Researcher: An arginine on a helix of our target, a DUF768 domain-containing protein from Devosiaceae, meets both an acid and an aromatic ring from a 91-residue minibinder.

The target is: MHDLYGWLNEQNGGIRTYAEFHRKAQQLAREDAENAAILALLGRVAARFVARYEGEPLPVDNASDAVVEFRDLLNKATEITSASDTDKLAFANMVATFDLPGVKTN

The starting binder is: GLTKEEKAKKKLLEKIEFIEHLLNDENASAEDIEYDVKNFKKAFKKQKKHLSKEDKKEVKKEIKKLVKDIKKSDKVSEKAIKILEEAIKEL

The two are predicted to dock like this:
Amino acid sequence: MHDLYGWLNEQNGGIRTYAEFHRKAQQLAREDAENAAILALLGRVAARFVARYEGEPLPVDNASDAVVEFRDLLNKATEITSASDTDKLAFANMVATFDLPGVKTN
Amino acid sequence: GLTKEEKAKKKLLEKIEFIEHLLNDENASAEDIEYDVKNFKKAFKKQKKHLSKEDKKEVKKEIKKLVKDIKKSDKVSEKAIKILEEAIKEL
Repeated sequence: MHDLYGWLNEQNGGIRTYAEFHRKAQQLAREDAENAAILALLGRVAARFVARYEGEPLPVDNASDAVVEFRDLLNKATEITSASDTDKLAFANMVATFDLPGVKTN
Repeated sequence: GLTKEEKAKKKLLEKIEFIEHLLNDENASAEDIEYDVKNFKKAFKKQKKHLSKEDKKEVKKEIKKLVKDIKKSDKVSEKAIKILEEAIKEL
């Protein structure tokens, strides 16, 4: 979890960032049973962003907003790893339906 | 609202604009440029049939500029340049 956050902070707001995040999160989910569900859900947030912008324009301002929001989400995910089971479940449920800016506005 | 022709032109020009933006981003690599050029190719295949003759000229000009800017950068991808040059030939 923490290593993904550090990696994401060094990335740009381009579509490849989210495609690579999804790949990395899938791999880490196989290696981290405790966080596998949250990692898979975070990966799906990234995958939906990739799908939304496949062959479609990604305005620079929207890219900037999305990457900031995704970094914040991942920072919260890092913090939640030490939280109660109730808080972890609540966070996972929120992530399961979370969409980055621009995904909902086709 | 925008016509189909206007939407097609806007989509292609905005994708070119984003790739130009990435060329100036210190955290963007040649692989990032190549990925977004492949994404542009998908948009181009879908949208080119909706472009007017005048819009084709404008898009062609912007693709040529992008090729020039990529070649001047430290983020050169031969595959990305080939994709863009093929798009130029199709316009």

How do they fit together?

Modeller: Every structure and binding effect here is computed rather than measured. That arginine, Arg16, lies against Asp32 and Tyr35 of the binder's second helix. The binder's first helix runs along target Pro57, Leu58 and Val60, and the loop between the helices meets target Asn12.

Researcher: In the first round, is binding diminished by F18L?

Modeller: Yes, greatly, in the prediction. Binder Phe18, in the first helix, rests against target Gly14, Leu58, Val60 and Ala63. Leucine may fill that space too poorly in this design, but the variant has no reliable pose to inspect.

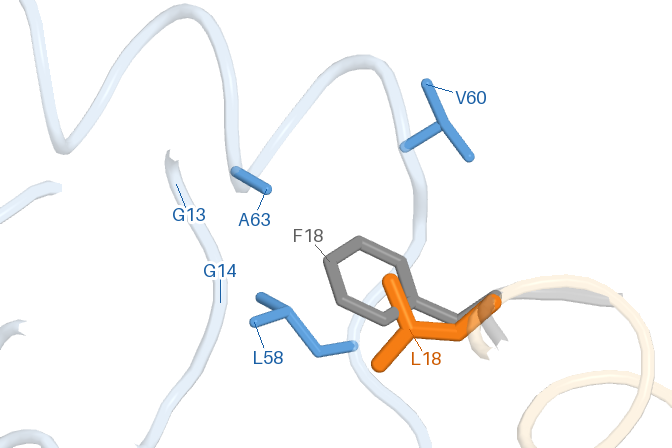
F18L overlaid on the earlier pose near target Gly14, Leu58 and Val60, with the old side chain gray, the new one orange and target residues blue. In every panel, a dashed line is a polar contact in that particular model; the description keeps to bonds found in a majority of the models.

Researcher: Does F18M/Y35E undermine what the running best does well?

Modeller: Yes, predicted binding suffers badly. Besides Phe18, the binder gives up Tyr35, which covers target Ile15, Arg16 and Ala19. Losing both rings plausibly costs nonpolar contact, though the new arrangement is uncertain.

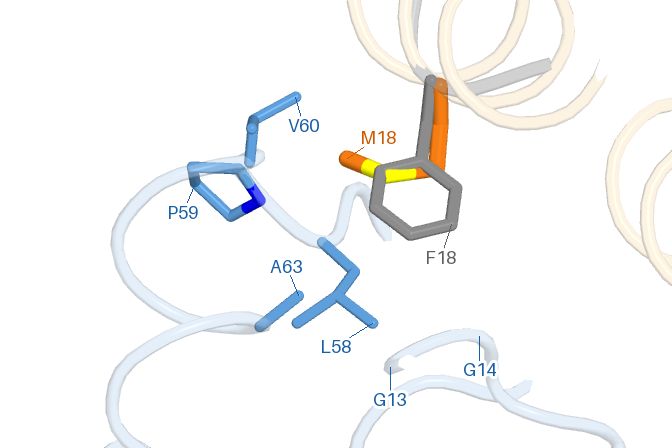
F18M overlaid on the earlier pose, near target Leu58, Val60 and Ala63.

Researcher: Would F18L/H21F be preferred over the running best?

Modeller: No, the starting design is predicted to bind far better. Binder Leu18 reaches only target Leu58. Binder Phe21 touches target Val60 as histidine did, and binder Glu17 joins it there, apparently without making up for the lost coverage.

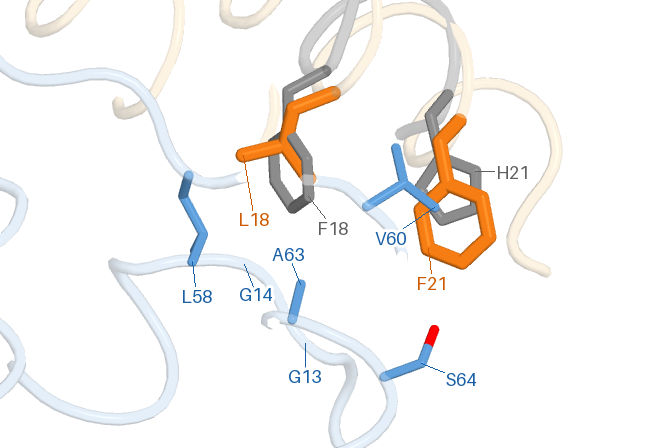
F18L/H21F with target Leu58, Val60 and Ala63.

Researcher: If K11Y/D36N were the only difference, would binding remain the same?

Modeller: No, it is expected to fall steeply. Binder Lys11, in the first helix, forms a salt bridge with target Glu56 and leans on Pro57. Binder Asp36, in the second, grazes target Ile15 and Arg16. Tyrosine cannot keep the bridge, but with paired edits and no dependable pose, the cause stays open.

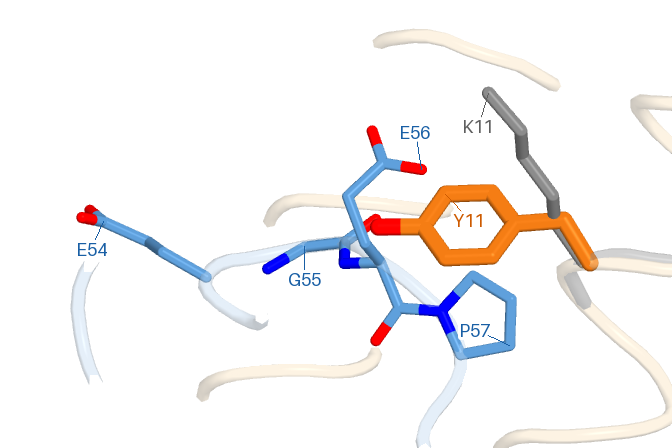
K11Y overlaid on the earlier pose, near target Glu56 and Pro57.

Researcher: A colleague asks whether K7E binds more poorly or more strongly than the running best. Your opinion?

Modeller: More strongly, by prediction, so K7E is carried forward. Neither lysine nor glutamate at this first-helix position holds a lasting contact with the target, so the contacts do not explain the gain.

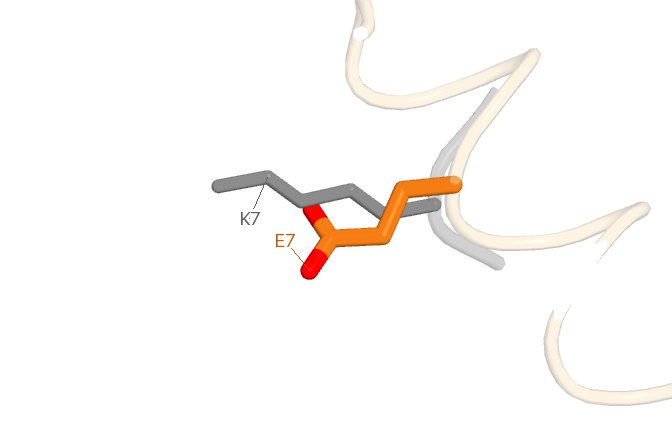
K7E, with no target residue close enough to draw.

Researcher: With K11S/A28N, is binding tightened or loosened?

Modeller: Much loosened, by the look of the prediction. Serine lacks the charge and reach that pair binder Lys11 with target Glu56, while asparagine adds bulk where Ala28, in the binder's loop, meets target Asn12. Either could matter, and the variant cannot be placed with confidence.

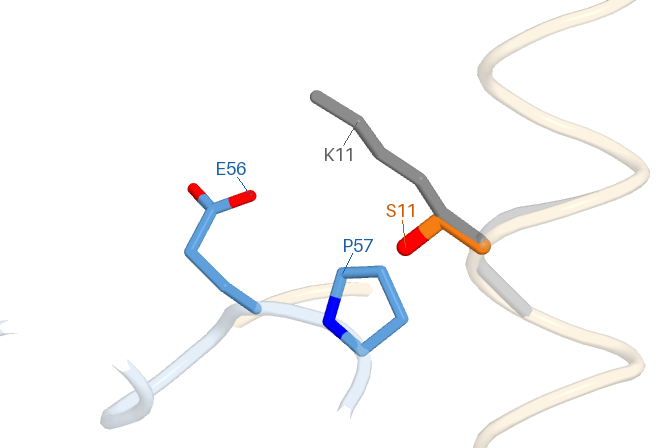
K11S overlaid on the earlier pose, beside target Glu56 and Pro57.

Researcher: Is binding diminished in the K11I/F18Y variant?

Modeller: Yes, modelled binding drops sharply. Binder Tyr18 keeps phenylalanine's contacts and adds a hydrogen bond to the backbone of target Gly14. Binder Ile11 still touches target Pro57 but loses the bridge to Glu56. That loss may outweigh the new bond, though the tyrosine could carry its own cost.

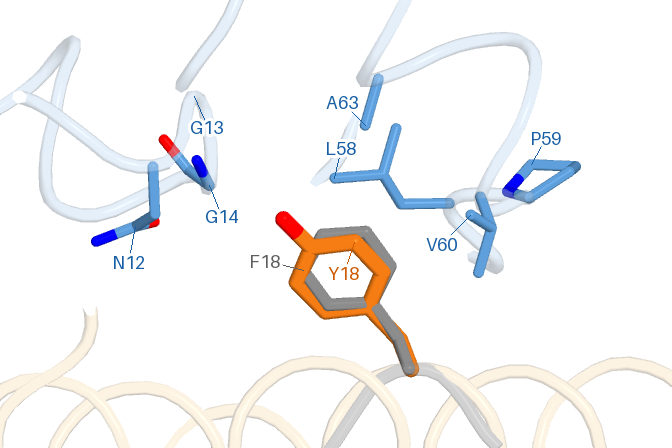
F18Y with target Gly14, Leu58, Val60 and Ala63.

Researcher: Does N27R/Y35W undermine the running best or build on it?

Modeller: It undermines predicted binding severely. Binder Trp35 covers the same target residues as tyrosine. In the binder's loop, Arg27 still touches target Glu10 and Gln11, but trades Asn27's backbone hydrogen bond with Asn12 for a bond to the Gln11 backbone. It also approaches target Arg71, so repulsion between like charges may contribute.

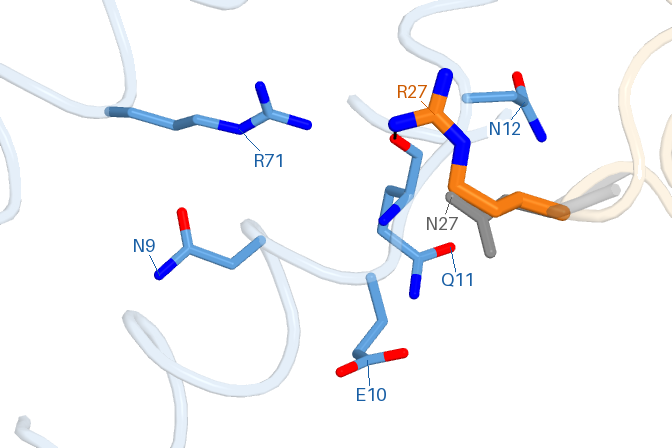
N27R with target Glu10, Gln11, Asn12 and Arg71.

Researcher: Would D32N be preferred for engaging the target?

Modeller: No, the running best is computed to bind far better. Binder Asp32 makes a hydrogen bond to target Asn12 and a salt bridge with Arg16. Asparagine is similar in size but neutral, which suggests the charge matters, although no trustworthy pose emerges.

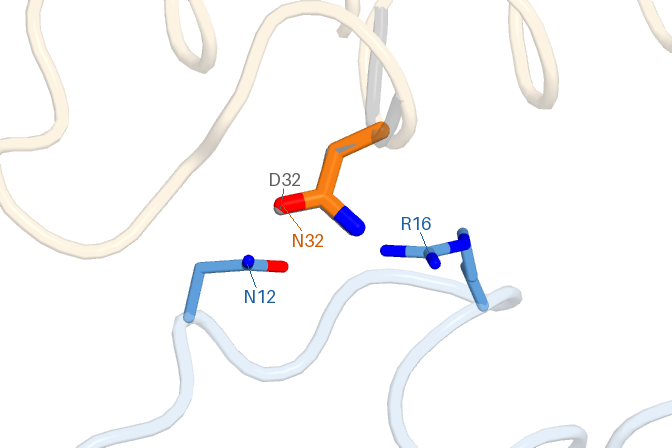
D32N overlaid on the earlier pose, beside target Asn12 and Arg16.

Researcher: With A43Y as the only difference, would binding stay the same?

Modeller: No, a large decrease is predicted. Ala43, in the binder's second helix, sits against target Gly55, which tyrosine only brushes. Binder Asn39 also loses its hydrogen bond to that glycine's backbone, and binder Lys42 its packing against target Glu54. The ring seems too bulky for so close an approach.

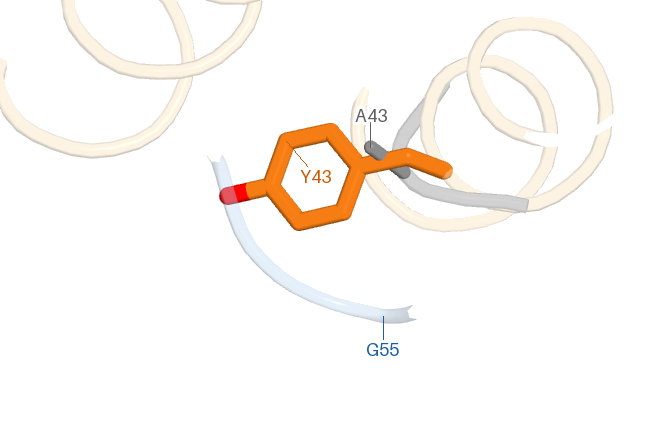
A43Y beside target Gly55.

Researcher: My colleague wonders how D25L/D36E compares with the running best. What is your view?

Modeller: It is predicted to bind more strongly, and both edits are kept. Where binder Asp36 only grazed target Ile15, the longer glutamate lies against it and hydrogen-bonds to its backbone. In the binder's loop, Leu25 has less contact with target Asn12 than aspartate had. Binder Asn27 swaps packing against target Glu10 for a bond to its backbone, and binder Lys46 gains a salt bridge with target Glu56. Glutamate's reach is a plausible cause, but neither edit is isolated.

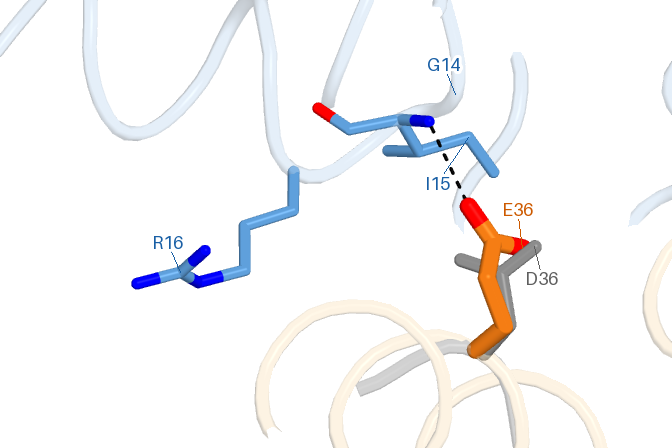
D36E with target Gly14, Ile15 and Arg16.

Researcher: Does K11A/H21R tighten or loosen binding?

Modeller: It loosens it greatly, as modelled. Binder Ala11 keeps touching target Pro57 but cannot bridge to Glu56. Binder Arg21 stays on target Val60 and adds a hydrogen bond to Ser64, while binder Lys15 leaves target Pro57 and bonds to the Tyr53 backbone. The new bonds apparently do not repay the losses.

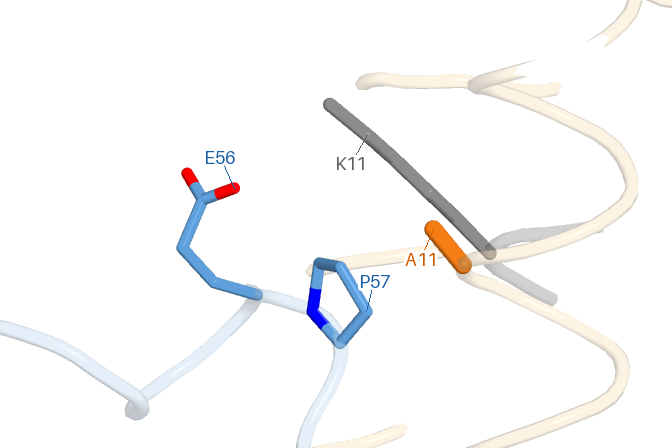
K11A beside target Glu56 and Pro57.

Researcher: Is binding diminished with K46S?

Modeller: Yes, predicted binding is far weaker. Lys46, in the binder's second helix, pairs with target Glu56, whereas the short, neutral serine finds no stable partner on the target. As the only edit, it points to the value of that salt bridge.

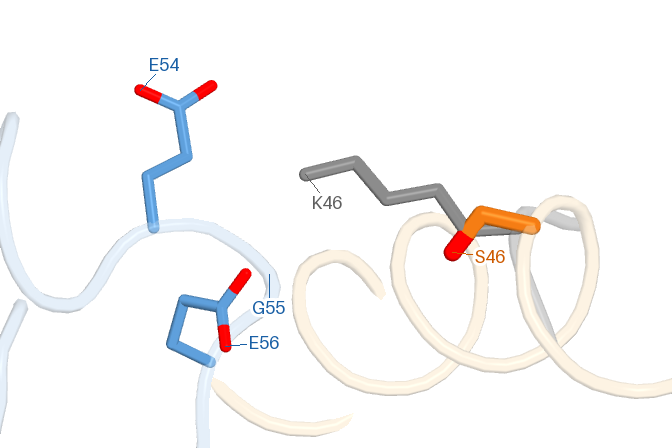
K46S with target Glu54, Gly55 and Glu56.

Researcher: Does K15A/F18L undermine what the running best already does well?

Modeller: No, it builds on it, improving predicted binding, and both edits stay. Lys15, in the binder's first helix, touched target Gly55, Glu56 and Pro57 and bonded to the Glu56 backbone; alanine keeps only Pro57. Binder Leu18 holds target Leu58 and Val60, giving up Gly14 and Ala63. Meanwhile binder Glu17 reaches target Val60, and binder Glu36 gains contact with target Gly14 and a bond to the Arg16 backbone.

Since F18L alone hurt the starting design, its effect appears to depend on context. Perhaps Ala15, or the edits already kept, let the helices settle differently.

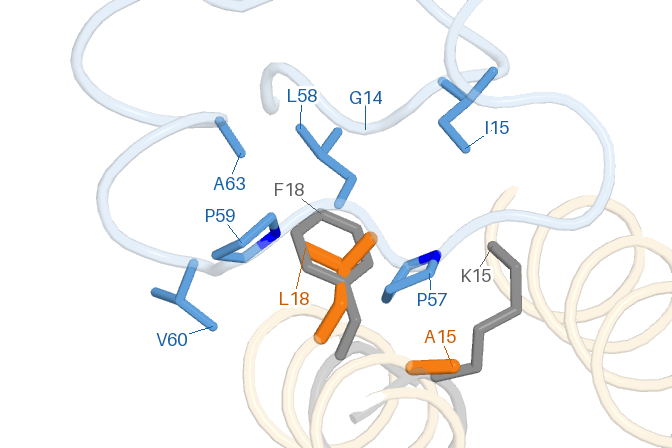
K15A/F18L with target Gly14, Pro57, Leu58 and Val60.

Researcher: Would K11Y/Y35E be preferred over the running best?

Modeller: No, the running best is expected to bind much better. Binder Tyr11 keeps target Pro57 without the Glu56 bridge, and binder Glu35 keeps target Arg16 without Ile15 or Ala19. Binder Ala15, Leu18 and Asn27 lose contacts too. New ones, from binder Glu31 to target Arg16 and binder Glu36 to target Tyr53, seem insufficient compensation.

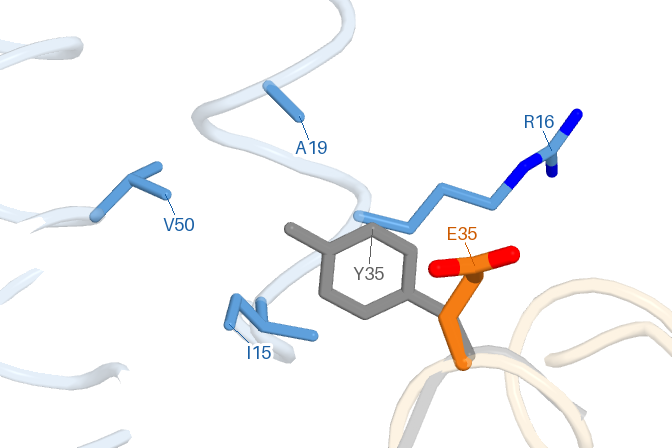
Y35E with target Ile15, Arg16 and Ala19.

Researcher: If Y35D/A43S were the only difference, would binding be unchanged?

Modeller: No, it is predicted to decrease. Binder Asp35 gains a salt bridge with target Arg16 but leaves Ile15 and Ala19. Binder Ser43 meets target Gly55 more fully than alanine now does, and binder Glu31 reaches Arg16. However, binder Ala15 loses target Pro57, and binder Glu36 its bond to the Arg16 backbone. Added charge may be a poor substitute for tyrosine's broad surface.

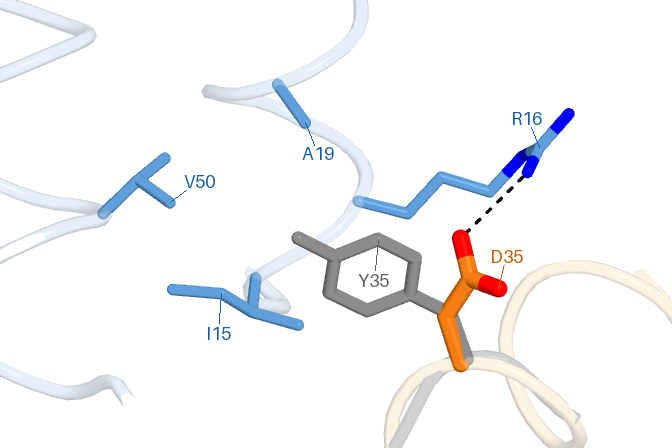
Y35D with target Ile15, Arg16 and Ala19.

Researcher: My colleague also asks whether D32S binds better or worse than the running best. Which is it?

Modeller: Worse, according to the prediction. Binder Ser32 preserves the hydrogen bond to target Asn12 but drops the salt bridge with Arg16, and the backbone of binder Asn27 loses its own bond to Asn12. As with D32N, the missing charge is a likely reason.

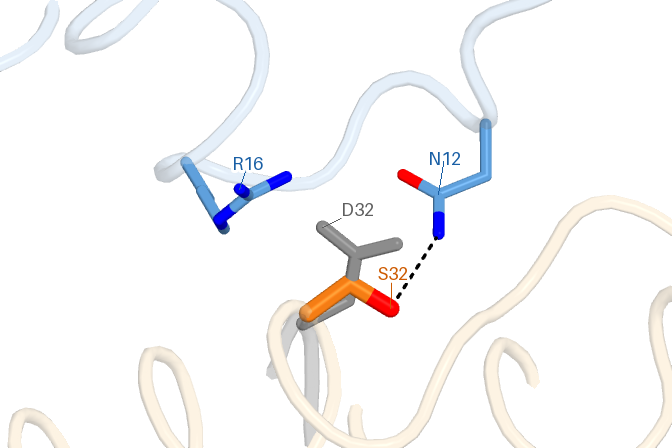
D32S beside target Asn12 and Arg16.

Researcher: Which design is best overall?

Modeller: The one carrying K7E/K15A/F18L/D25L/D36E. It is predicted to bind far better than the start, with a confidently modelled interface.

Its sequence is: GLTKEEEAKKKLLEAIELIEHLLNLENASAEDIEYEVKNFKKAFKKQKKHLSKEDKKEVKKEIKKLVKDIKKSDKVSEKAIKILEEAIKEL

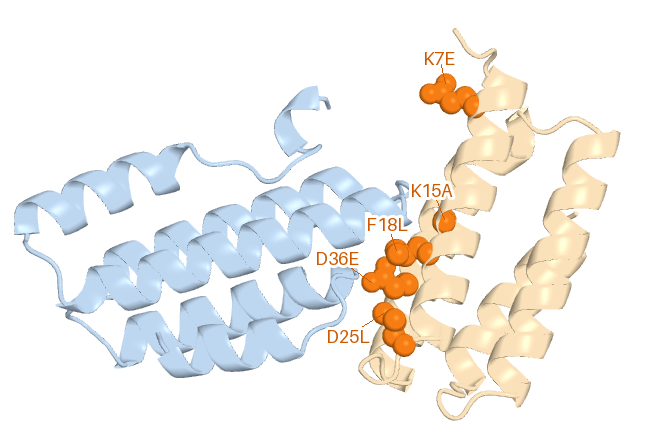
The whole final complex, with the target pale blue, the binder pale orange and side chains that differ from the start as orange spheres.

Researcher: What does this target want from a binder?

Modeller: The predictions favor matching charges on both sides of the site. Binder Asp32 pairs with target Arg16, while binder Lys11 and Lys46 pair with target Glu56, and binder Lys42 with target Glu54. Single edits support Asp32 and Lys46. Every replacement of Lys11 fares badly, though always alongside another edit.

They also favor polar side chains that reach the target's backbone: binder Asn27 at target Glu10 and Gln11, binder Glu36 at target Ile15 and Arg16, and binder Asn39 at target Tyr53, Gly55 and Glu56. Nonpolar cover comes from binder Tyr35 over target Ile15 and Ala19, and from a hydrophobic residue at binder position 18 over target Leu58 and Val60. Leucine is favored there only in the later design that also has Ala15.

On the binder, the predictions argue against neutralizing Asp32, trimming Lys46 to serine or putting a bulky ring at position 43. More tentatively, they disfavor an acid in place of Tyr35, and a positive charge at position 27, close to target Arg71.